# Design review: a minibinder for a barstar domain protein

The target was a barstar (barnase inhibitor) domain-containing protein from Actinomycetes.

Target sequence: MTGRLGAVVGAAQPPGVYLWRSRAHHGAVRRELSALGWAAYPLNGRRITDANRSHEECARILAFPAWFGHNWDTLADCLSDLTWLRARGHVLIWDRYGVLAHADARAWQRAYEVFQAAIASRAGTNMAPLYLLLRGLGPISSPVSGAPIPLLDVVGVR

Starting binder sequence: MLENFDAENEEKRAKAEAKLDEIDDLYRRGEISESEARLKKAFAFDALYYQAAFPGKPYSEDSDFDYDSQLTEEQEEALYEFFEENQ

Predicted structure:
């Protein structure tokens, strides 16, 4: 029970963008991942209402360096790097992600695209992997492809 | 298995639809911009989900959100369908 994300990181499900319907308290999740050398980063989607807010909140929670230009291109560069963060893997938890998706659909599409590409670019290397978990009310289909967003299924630990 | 929705769920859906209509009316009357209407609706969806998931907790804009949710799977699916229908 206590190792649900621990069961997926680095093994059960590849790095990606996932719907995450967990009931777990974020503090407990952070402690469990930390025991495995992984880091969790809560993104407060209630604060993420447009592209600018997306850039600002990501920069704050992931401690982006001073060269971050507050645009989609440098967001992609930072997400593909993350070497200033010392962890075996990174789990970004975007709570309340539906706020951006409804308030600014274009920014939601760009954010999804940028994260998906950065996660993929890291997966083909020896860099620490990145996961993006979407929790709360919001779209269940990719704004890029239209395909269902895969579920990071905690049911697999039943 | 039969999906069972009680009168409370229908009332909650009706209240949510009325809130979205109210926002649309403000926009049509010129009282708010299209961007303001989209943002108000985004927060309305967020509040609907939050209040259903955490009954009795005050709705908060700025706290770290704790997903110790009390939603059933059926209730959660109905909320997702409502969200999709009102995009």
């Amino acid at each position: 029970m206590t190792g649900r994300l621990g069961a997926v990181v680095g093994a059960a499900q590849p790095p990606g963008v996932y719907l995450w319907r967990s009931r777990a308290h974020h503090g407990a999740v952070r402690r469990e991942l930390s025991a495995l050398g992984w880091a969790a980063y809560p993104l407060n989607g209630r604060r993420i209402t447009d592209a600018n807010r997306s850039h600002e909140e990501c920069a704050r929670i992931l401690a982006f360096p001073a060269w971050f230009g507050h645009n989609w291109d440098t967001l992609a560069d930072c997400l593909s790097d993350l070497t200033w963060l010392r962890a075996r893997g990174h789990v970004l938890i975007w709570d309340r992600y539906g706020v951006l998706a409804h308030a600014d659909a274009r920014a939601w599409q760009r954010a999804y695209e940028v994260f998906q590409a950065a996660i993929a670019s890291r997966a083909g290397t020896n860099m620490a992997p990145l996961y993006l978990l979407l929790r709360g009310l919001g779209p269940i289909s990719s704004p890029v492809s239209g395909a269902p967003i895969p579920l990071l299924d905690v049911v697999g630990v039943r | 298995m039969l999906e069972n929705f009680d009168a409370e769920n229908e009332e909650k859906r009706a209240k949510a639809e009325a809130k979205l209509d109210e926002i649309d009316d403000l926009y049509r009357r010129g009282e708010i911009s299209e961007s303001e209407a989209r943002l108000k609706k985004a927060f309305a969806f967020d509040a609907l989900y939050y209040q259903a998931a955490f009954p009795g907790k005050p709705y908060s804009e700025d706290s770290d959100f704790d997903y110790d949710s009390q939603l059933t799977e059926e209730q959660e699916e109905a909320l997702y369908e409502f969200f999709e229908e009102n995009q």

All structures and binding outcomes below were predicted by computer, and none was measured.

## 1. Ala42Glu

The Ala42Glu mutant was predicted to bind far more weakly than the parent sequence and was dropped. Ala42, in the binder's second helix, had nestled against target Val99, His102 and Ala103. With glutamate the binder shifted, and the side chain lay against target Gly98, Val99 and Leu137. This snug, largely nonpolar site probably had no room for a longer, charged residue.

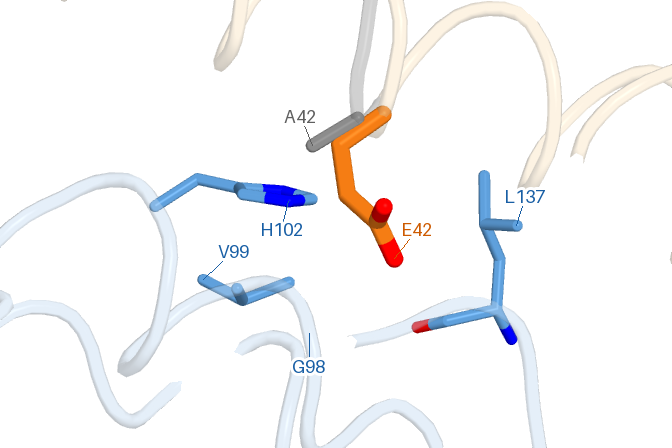
Ala42Glu near target Gly98, Val99, His102 and Leu137, with the old binder laid onto the new pose, the old side chain gray, the new one orange and target residues blue. Throughout, dashed lines are the polar contacts of just the one model drawn; the discussion ignores those that don't recur across predictions.

## 2. Asp46Leu

Predicted affinity fell sharply with Asp46Leu, so the aspartate stayed. From the second helix, Asp46 had formed salt bridges with target Arg46 and Arg96 while touching Val99. The mutant could not be placed reliably on the target. Leucine might have suited the valine, but it offered nothing to the two positive charges, which was the likely problem.

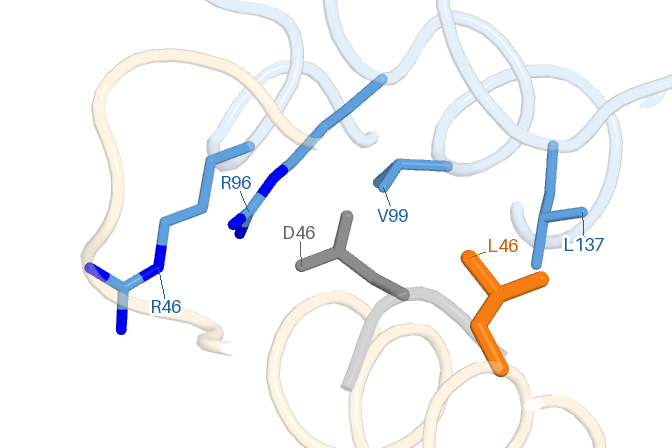
Asp46Leu beside target Arg46, Arg96, Val99 and Leu137.

## 3. Gln87Asn

Gln87Asn was classed as affinity-reducing in the prediction and was not kept. The binder's last residue hydrogen-bonded to target His102 both before and after it was shortened by one carbon. Elsewhere, binder Asp66 stopped resting against target His25. These small differences did not clearly explain the decline.

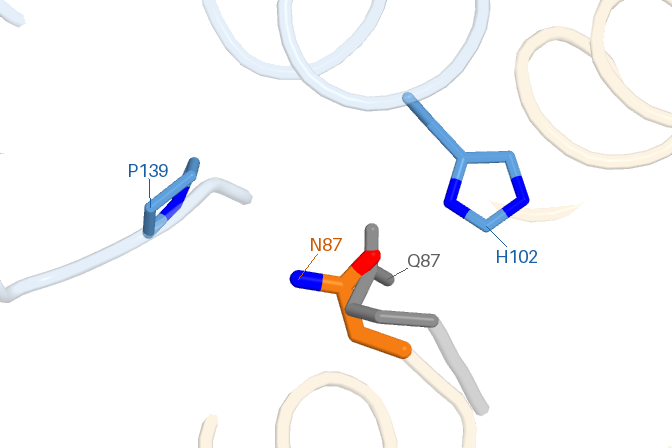
Gln87Asn with target His102 and Pro139.

## 4. Arg38Val

Benchmarked against the parent sequence, Arg38Val ranked far lower for predicted binding and was discarded. Arg38, in the second helix, had leaned on target Ala103 without forming a salt bridge to the target. The mutant had no dependable binding mode. Short, branched valine may have lacked the reach or suited the helix less well, though the old contact alone hardly explained so large an effect.

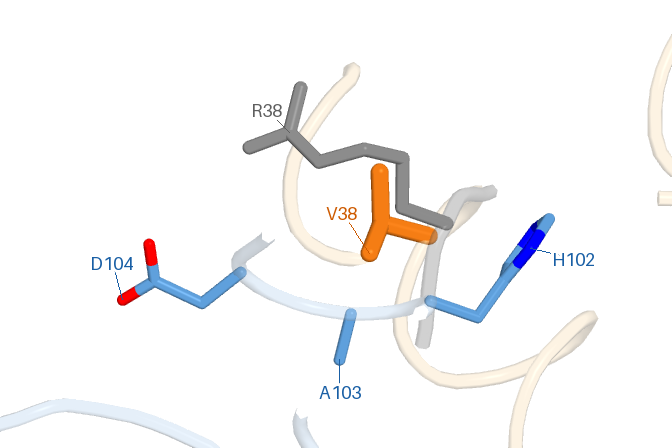
Arg38Val laid onto the earlier design's pose, near target His102, Ala103 and Asp104.

## 5. Asp62Glu

The modelled binding of Asp62Glu roughly paralleled that of the parent sequence, which was retained. Asp62, in the binder's long loop, had only grazed target Asn44 and Arg47. Glu62 made a backbone hydrogen bond to target Arg96, and binder Ser63 met target Asn44, while binder Asp66 eased away from target His25. With the charge preserved, these adjustments apparently evened out.

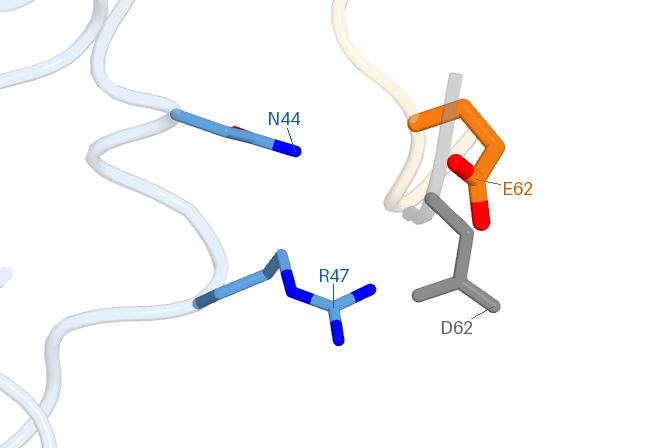
Asp62Glu near target Asn44 and Arg47.

## 6. Lys41Leu

The Lys41Leu mutant was expected to bind more weakly than the parent sequence and was set aside. Both side chains lay against target His102 from the second helix, but the mutant lost the hydrogen bond between binder Gln87 and that histidine. The cost may therefore have been indirect.

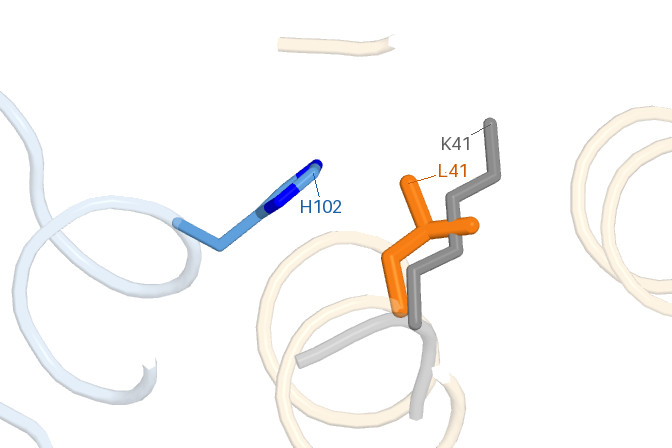
Lys41Leu beside target His102.

## 7. Glu76Gln

Predicted affinity increased with Glu76Gln, and this mutant became the parent sequence. Glu76, in the third helix, had formed a salt bridge with target Arg23, whereas neutral glutamine settled against target Arg21. In the binder's loop, Ser69 gained a backbone-to-backbone hydrogen bond with target Arg23, and Asp68 bonded to the backbone of target His25, although Asp66 lost its packing there. Binder Tyr50 also reached target Arg96. The new contacts plausibly outweighed the salt bridge, since exposed charge pairs are often worth little in water.

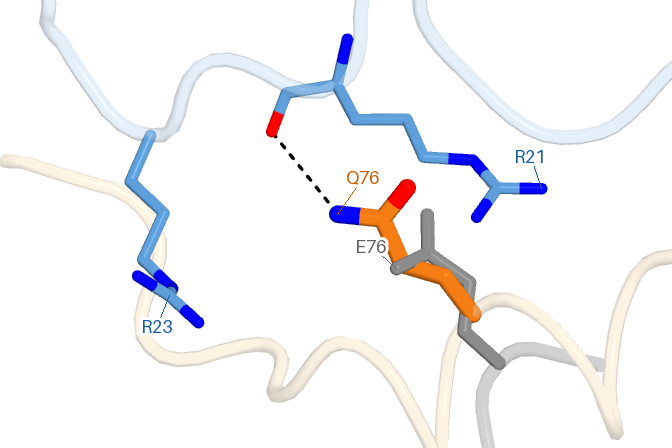
Glu76Gln with target Arg21 and Arg23.

## 8. Leu39Phe

Leu39Phe was computed to be strongly affinity-reducing and was rejected. Leu39, in the second helix, had rested on target Thr49, and with phenylalanine no convincing complex emerged. Both residues are hydrophobic, so the bulk and rigidity of the ring were the likelier cause.

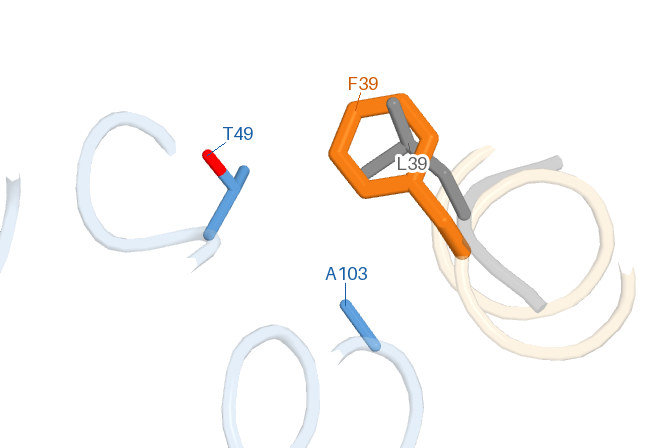
Leu39Phe near target Thr49 and Ala103.

## 9. Glu61Gln

Glu61Gln ranked far below the parent sequence for predicted binding and went no further. From the loop, Glu61 had lain along target Arg46, forming a salt bridge with it and a backbone hydrogen bond to target Asn44. Glutamine held no lasting contact, and the binder docked differently. As the two side chains are nearly the same shape, the negative charge probably helped position the loop.

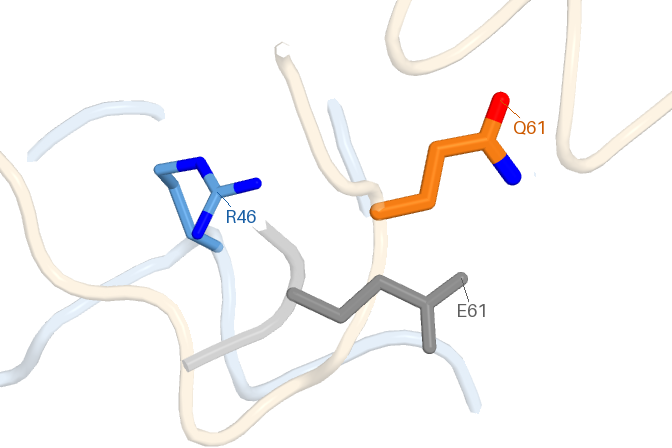
Glu61Gln and target Arg46, with the old binder laid onto the new pose.

## 10. Asp46Asn

In modelled binding, Asp46Asn greatly underperformed the parent sequence and was dropped. Binder Asp46 had paired with target Arg46 and Arg96, and its neutral counterpart left the binder's placement uncertain. Asparagine kept the size and much of the polarity yet fared like leucine, which pointed to charge as the requirement.

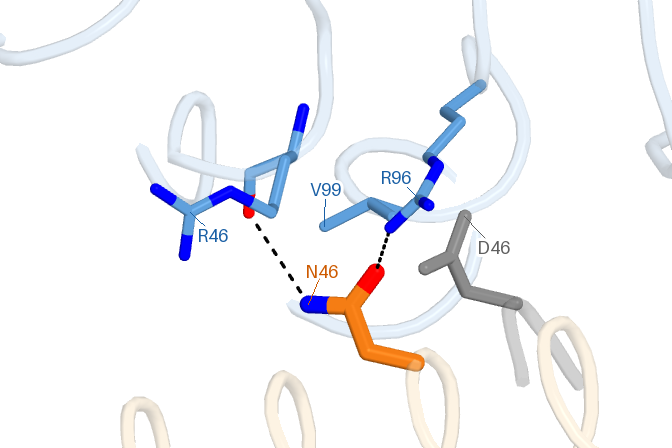
Asp46Asn beside target Arg46, Arg96 and Val99.

## 11. Tyr67Ser

Predicted affinity was roughly maintained with Tyr67Ser, and the parent sequence stood. Either residue at this loop position merely brushed target His25. Binder Ser63 replaced Ser60 and Asp62 in making a backbone hydrogen bond to target Arg96, and binder Glu61 lost its salt bridge to target Arg46. The ring seemed dispensable, and the loop appeared able to trade some contacts at little cost.

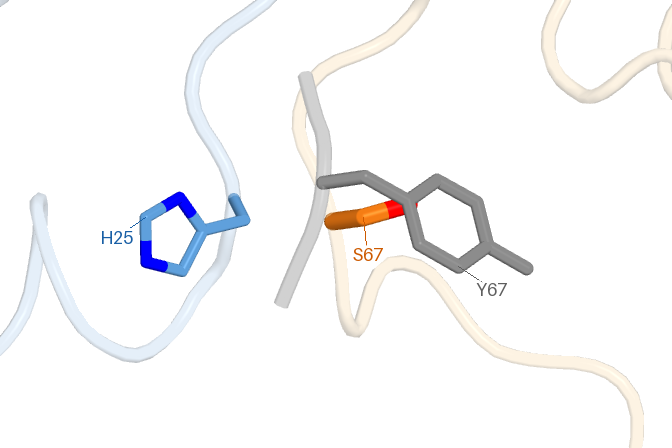
Tyr67Ser near target His25.

## 12. Glu84Val

The Glu84Val mutant was predicted to bind much more weakly than the parent sequence and was not adopted. Glu84, in the third helix, had only skimmed target Pro139 and Ile140, and valine found no stable partner. Farther away, binder Asp68 lost its bond to the backbone of target His25, and binder Gln76 left target Arg21. Valine's poor fit in helices may have contributed, but the local contacts did not account for the size of the loss.

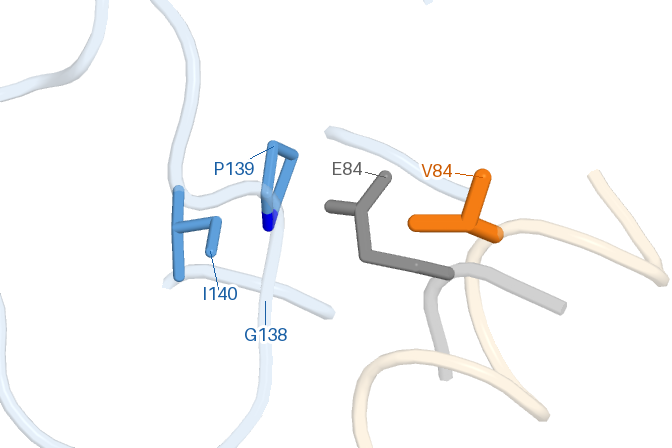
Glu84Val with target Gly138, Pro139 and Ile140.

## 13. Phe43His

Computed affinity decreased steeply with Phe43His, so phenylalanine remained. From the second helix, its ring had covered target Arg46, Thr49 and Val99. Histidine kept none of these contacts steadily, the binder shifted, and binder Arg38 and Ala42 both came away from target Ala103. The smaller, more polar ring was presumably a poor substitute on this patch.

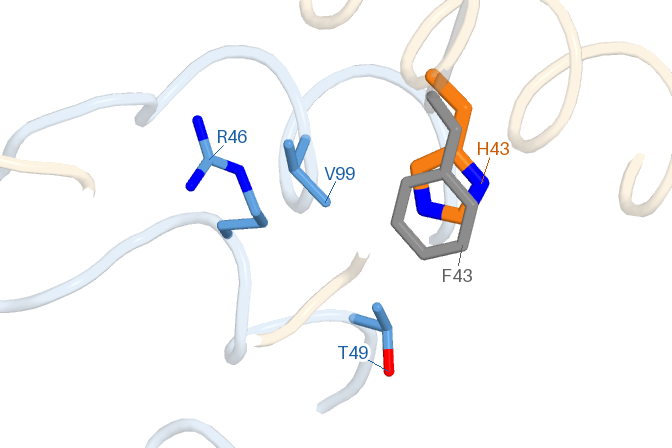
Phe43His beside target Arg46, Thr49 and Val99.

## 14. Phe45Val

The prediction marked Phe45Val as strongly affinity-reducing, and it was discarded. Phe45, also in the second helix, had spanned target His102 and Leu137, while valine reached only the histidine. The binder's loop lost hydrogen bonds to target Arg23, His25 and Arg96, and new contacts from binder Tyr67 to target Asp95 and Arg135 evidently did not compensate. A large side chain seemed necessary to bridge this site.

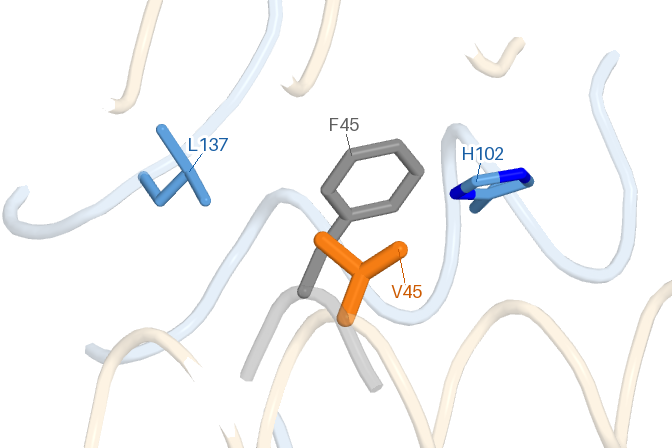
Phe45Val with target His102 and Leu137.

## 15. Phe83His

Compared with the parent sequence, Phe83His ranked lower for predicted binding and was not carried forward. Phe83, in the third helix, had lain across target Leu137, Gly138 and Pro139. Histidine gave up the proline and hydrogen-bonded to target His102, which lost its contacts with binder Lys41 and Phe45. Even with new salt bridges from binder Glu61 to target Arg47 and Arg53, the polar gains apparently fell short of the lost packing.

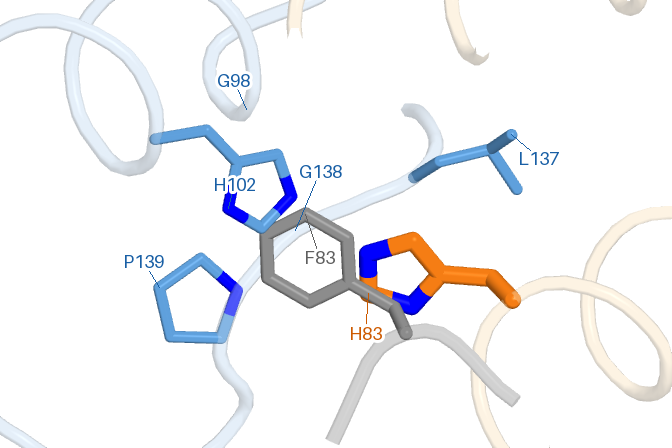
Phe83His among target Gly98, His102, Leu137, Gly138 and Pro139.

## 16. Asp64Lys

Asp64Lys underperformed the parent sequence in modelled binding and was set aside. Asp64, in the loop, had made only glancing contact with target His26, and lysine made none that persisted. The binder shifted, losing the hydrogen bonds from its Asp68 and Ser69 to target His25 and Arg23. A positive charge may have been unwelcome near this arginine-rich surface.

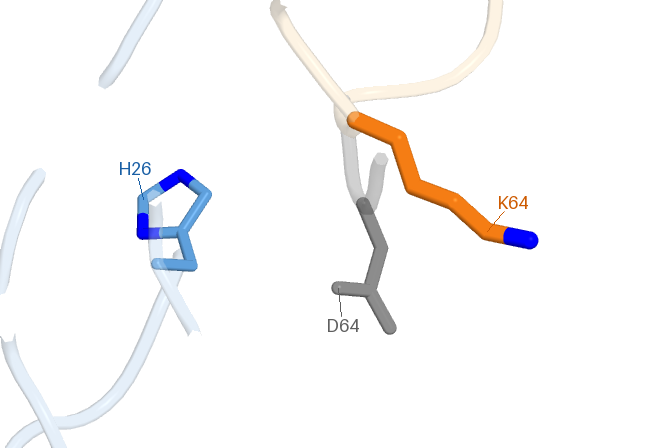
Asp64Lys near target His26.

## 17. Ala42His

The Ala42His mutant was expected to bind far more weakly than the parent sequence, and alanine was retained. Histidine hydrogen-bonded to target His102 but exchanged alanine's contacts with target Val99 and Ala103 for Gly98 and Leu137. The binder moved, and its Leu39 left target Thr49. Glutamate had caused a similar displacement, suggesting that size was the shared problem.

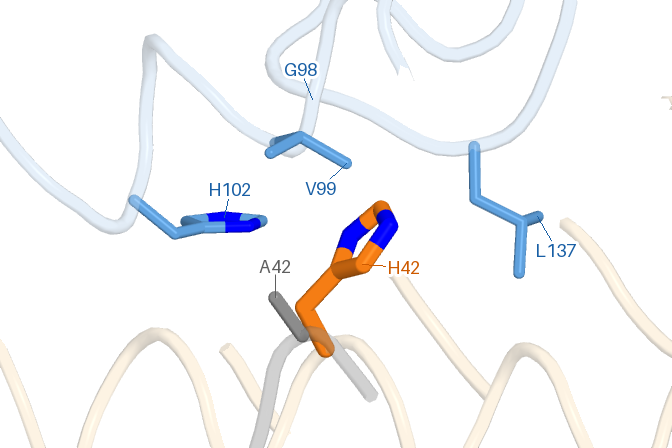
Ala42His near target Gly98, Val99, His102 and Leu137, with the old binder laid onto the new pose.

## 18. Tyr80Gln

Predicted affinity rose with Tyr80Gln, and the change was kept. Tyr80, in the third helix, had touched target Arg21, Leu137 and Ile140 and hydrogen-bonded to the backbone of Gly136. Glutamine stayed against Ile140 and bonded to the backbone of target Gly138, while binder Gln76 took over the bond to Gly136. Binder Glu77 lost a salt bridge to target Arg21, and binder Lys41 left target His102. Two flexible amides may have matched the exposed backbone of this glycine-containing loop better than the bulky ring allowed.

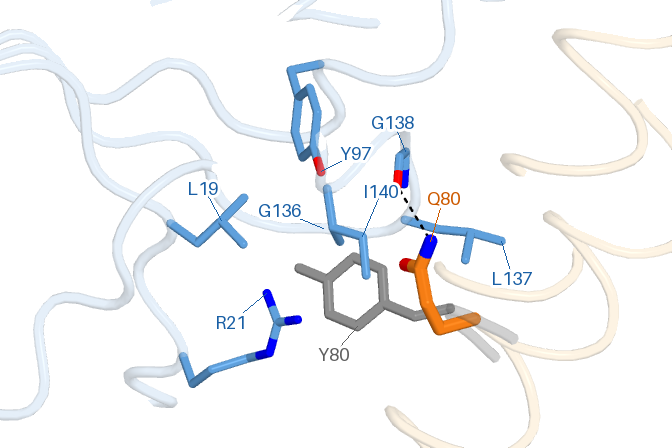
Tyr80Gln with target residues including Arg21, Gly136, Leu137, Gly138 and Ile140.

## The resulting design

The best design was Glu76Gln+Tyr80Gln. It ranked above the starting sequence for predicted binding, and its interface was modelled with confidence.

Final binder sequence: MLENFDAENEEKRAKAEAKLDEIDDLYRRGEISESEARLKKAFAFDALYYQAAFPGKPYSEDSDFDYDSQLTEEQQEALQEFFEENQ

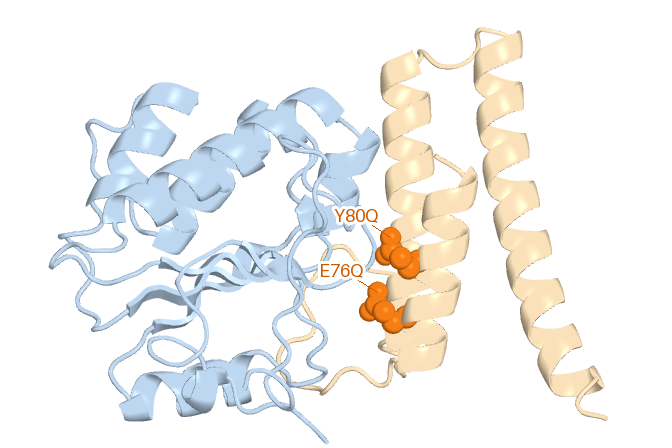
The whole final complex, with the target pale blue, the binder pale orange and the side chains of Glu76Gln+Tyr80Gln as orange spheres.

## What the predictions favored

The binder's second helix carried the core of the interface, against target Thr49, Val99, His102 and Ala103. The predictions favored a small alanine at binder position 42, flanked by Leu39, the large nonpolar rings of Phe43 and Phe45, and the long side chains of Arg38 and Lys41. Negative charge was preferred at binder positions 46 and 61, near target Arg96 and Arg46, although of their salt bridges only that from Asp46 to target Arg96 remained in the final model.

Along the target loop from Gly136 to Ile140, the favored arrangement was glutamine at binder positions 76 and 80 for hydrogen bonds to the backbone, with Phe83 for packing. The binder's own loop added hydrogen bonds to target Arg23, His25, Asn44 and Arg96, and it tolerated the changes tried at positions 62 and 67.

The predictions argued against adding bulk at binder positions 39 and 42, neutralizing Asp46 or Glu61, putting a positive charge at 64, and replacing the interface phenylalanines with smaller or more polar residues. They also favored leaving Glu84 and Gln87 alone, for less clear reasons, and disfavored valine at each helical position where it was tried.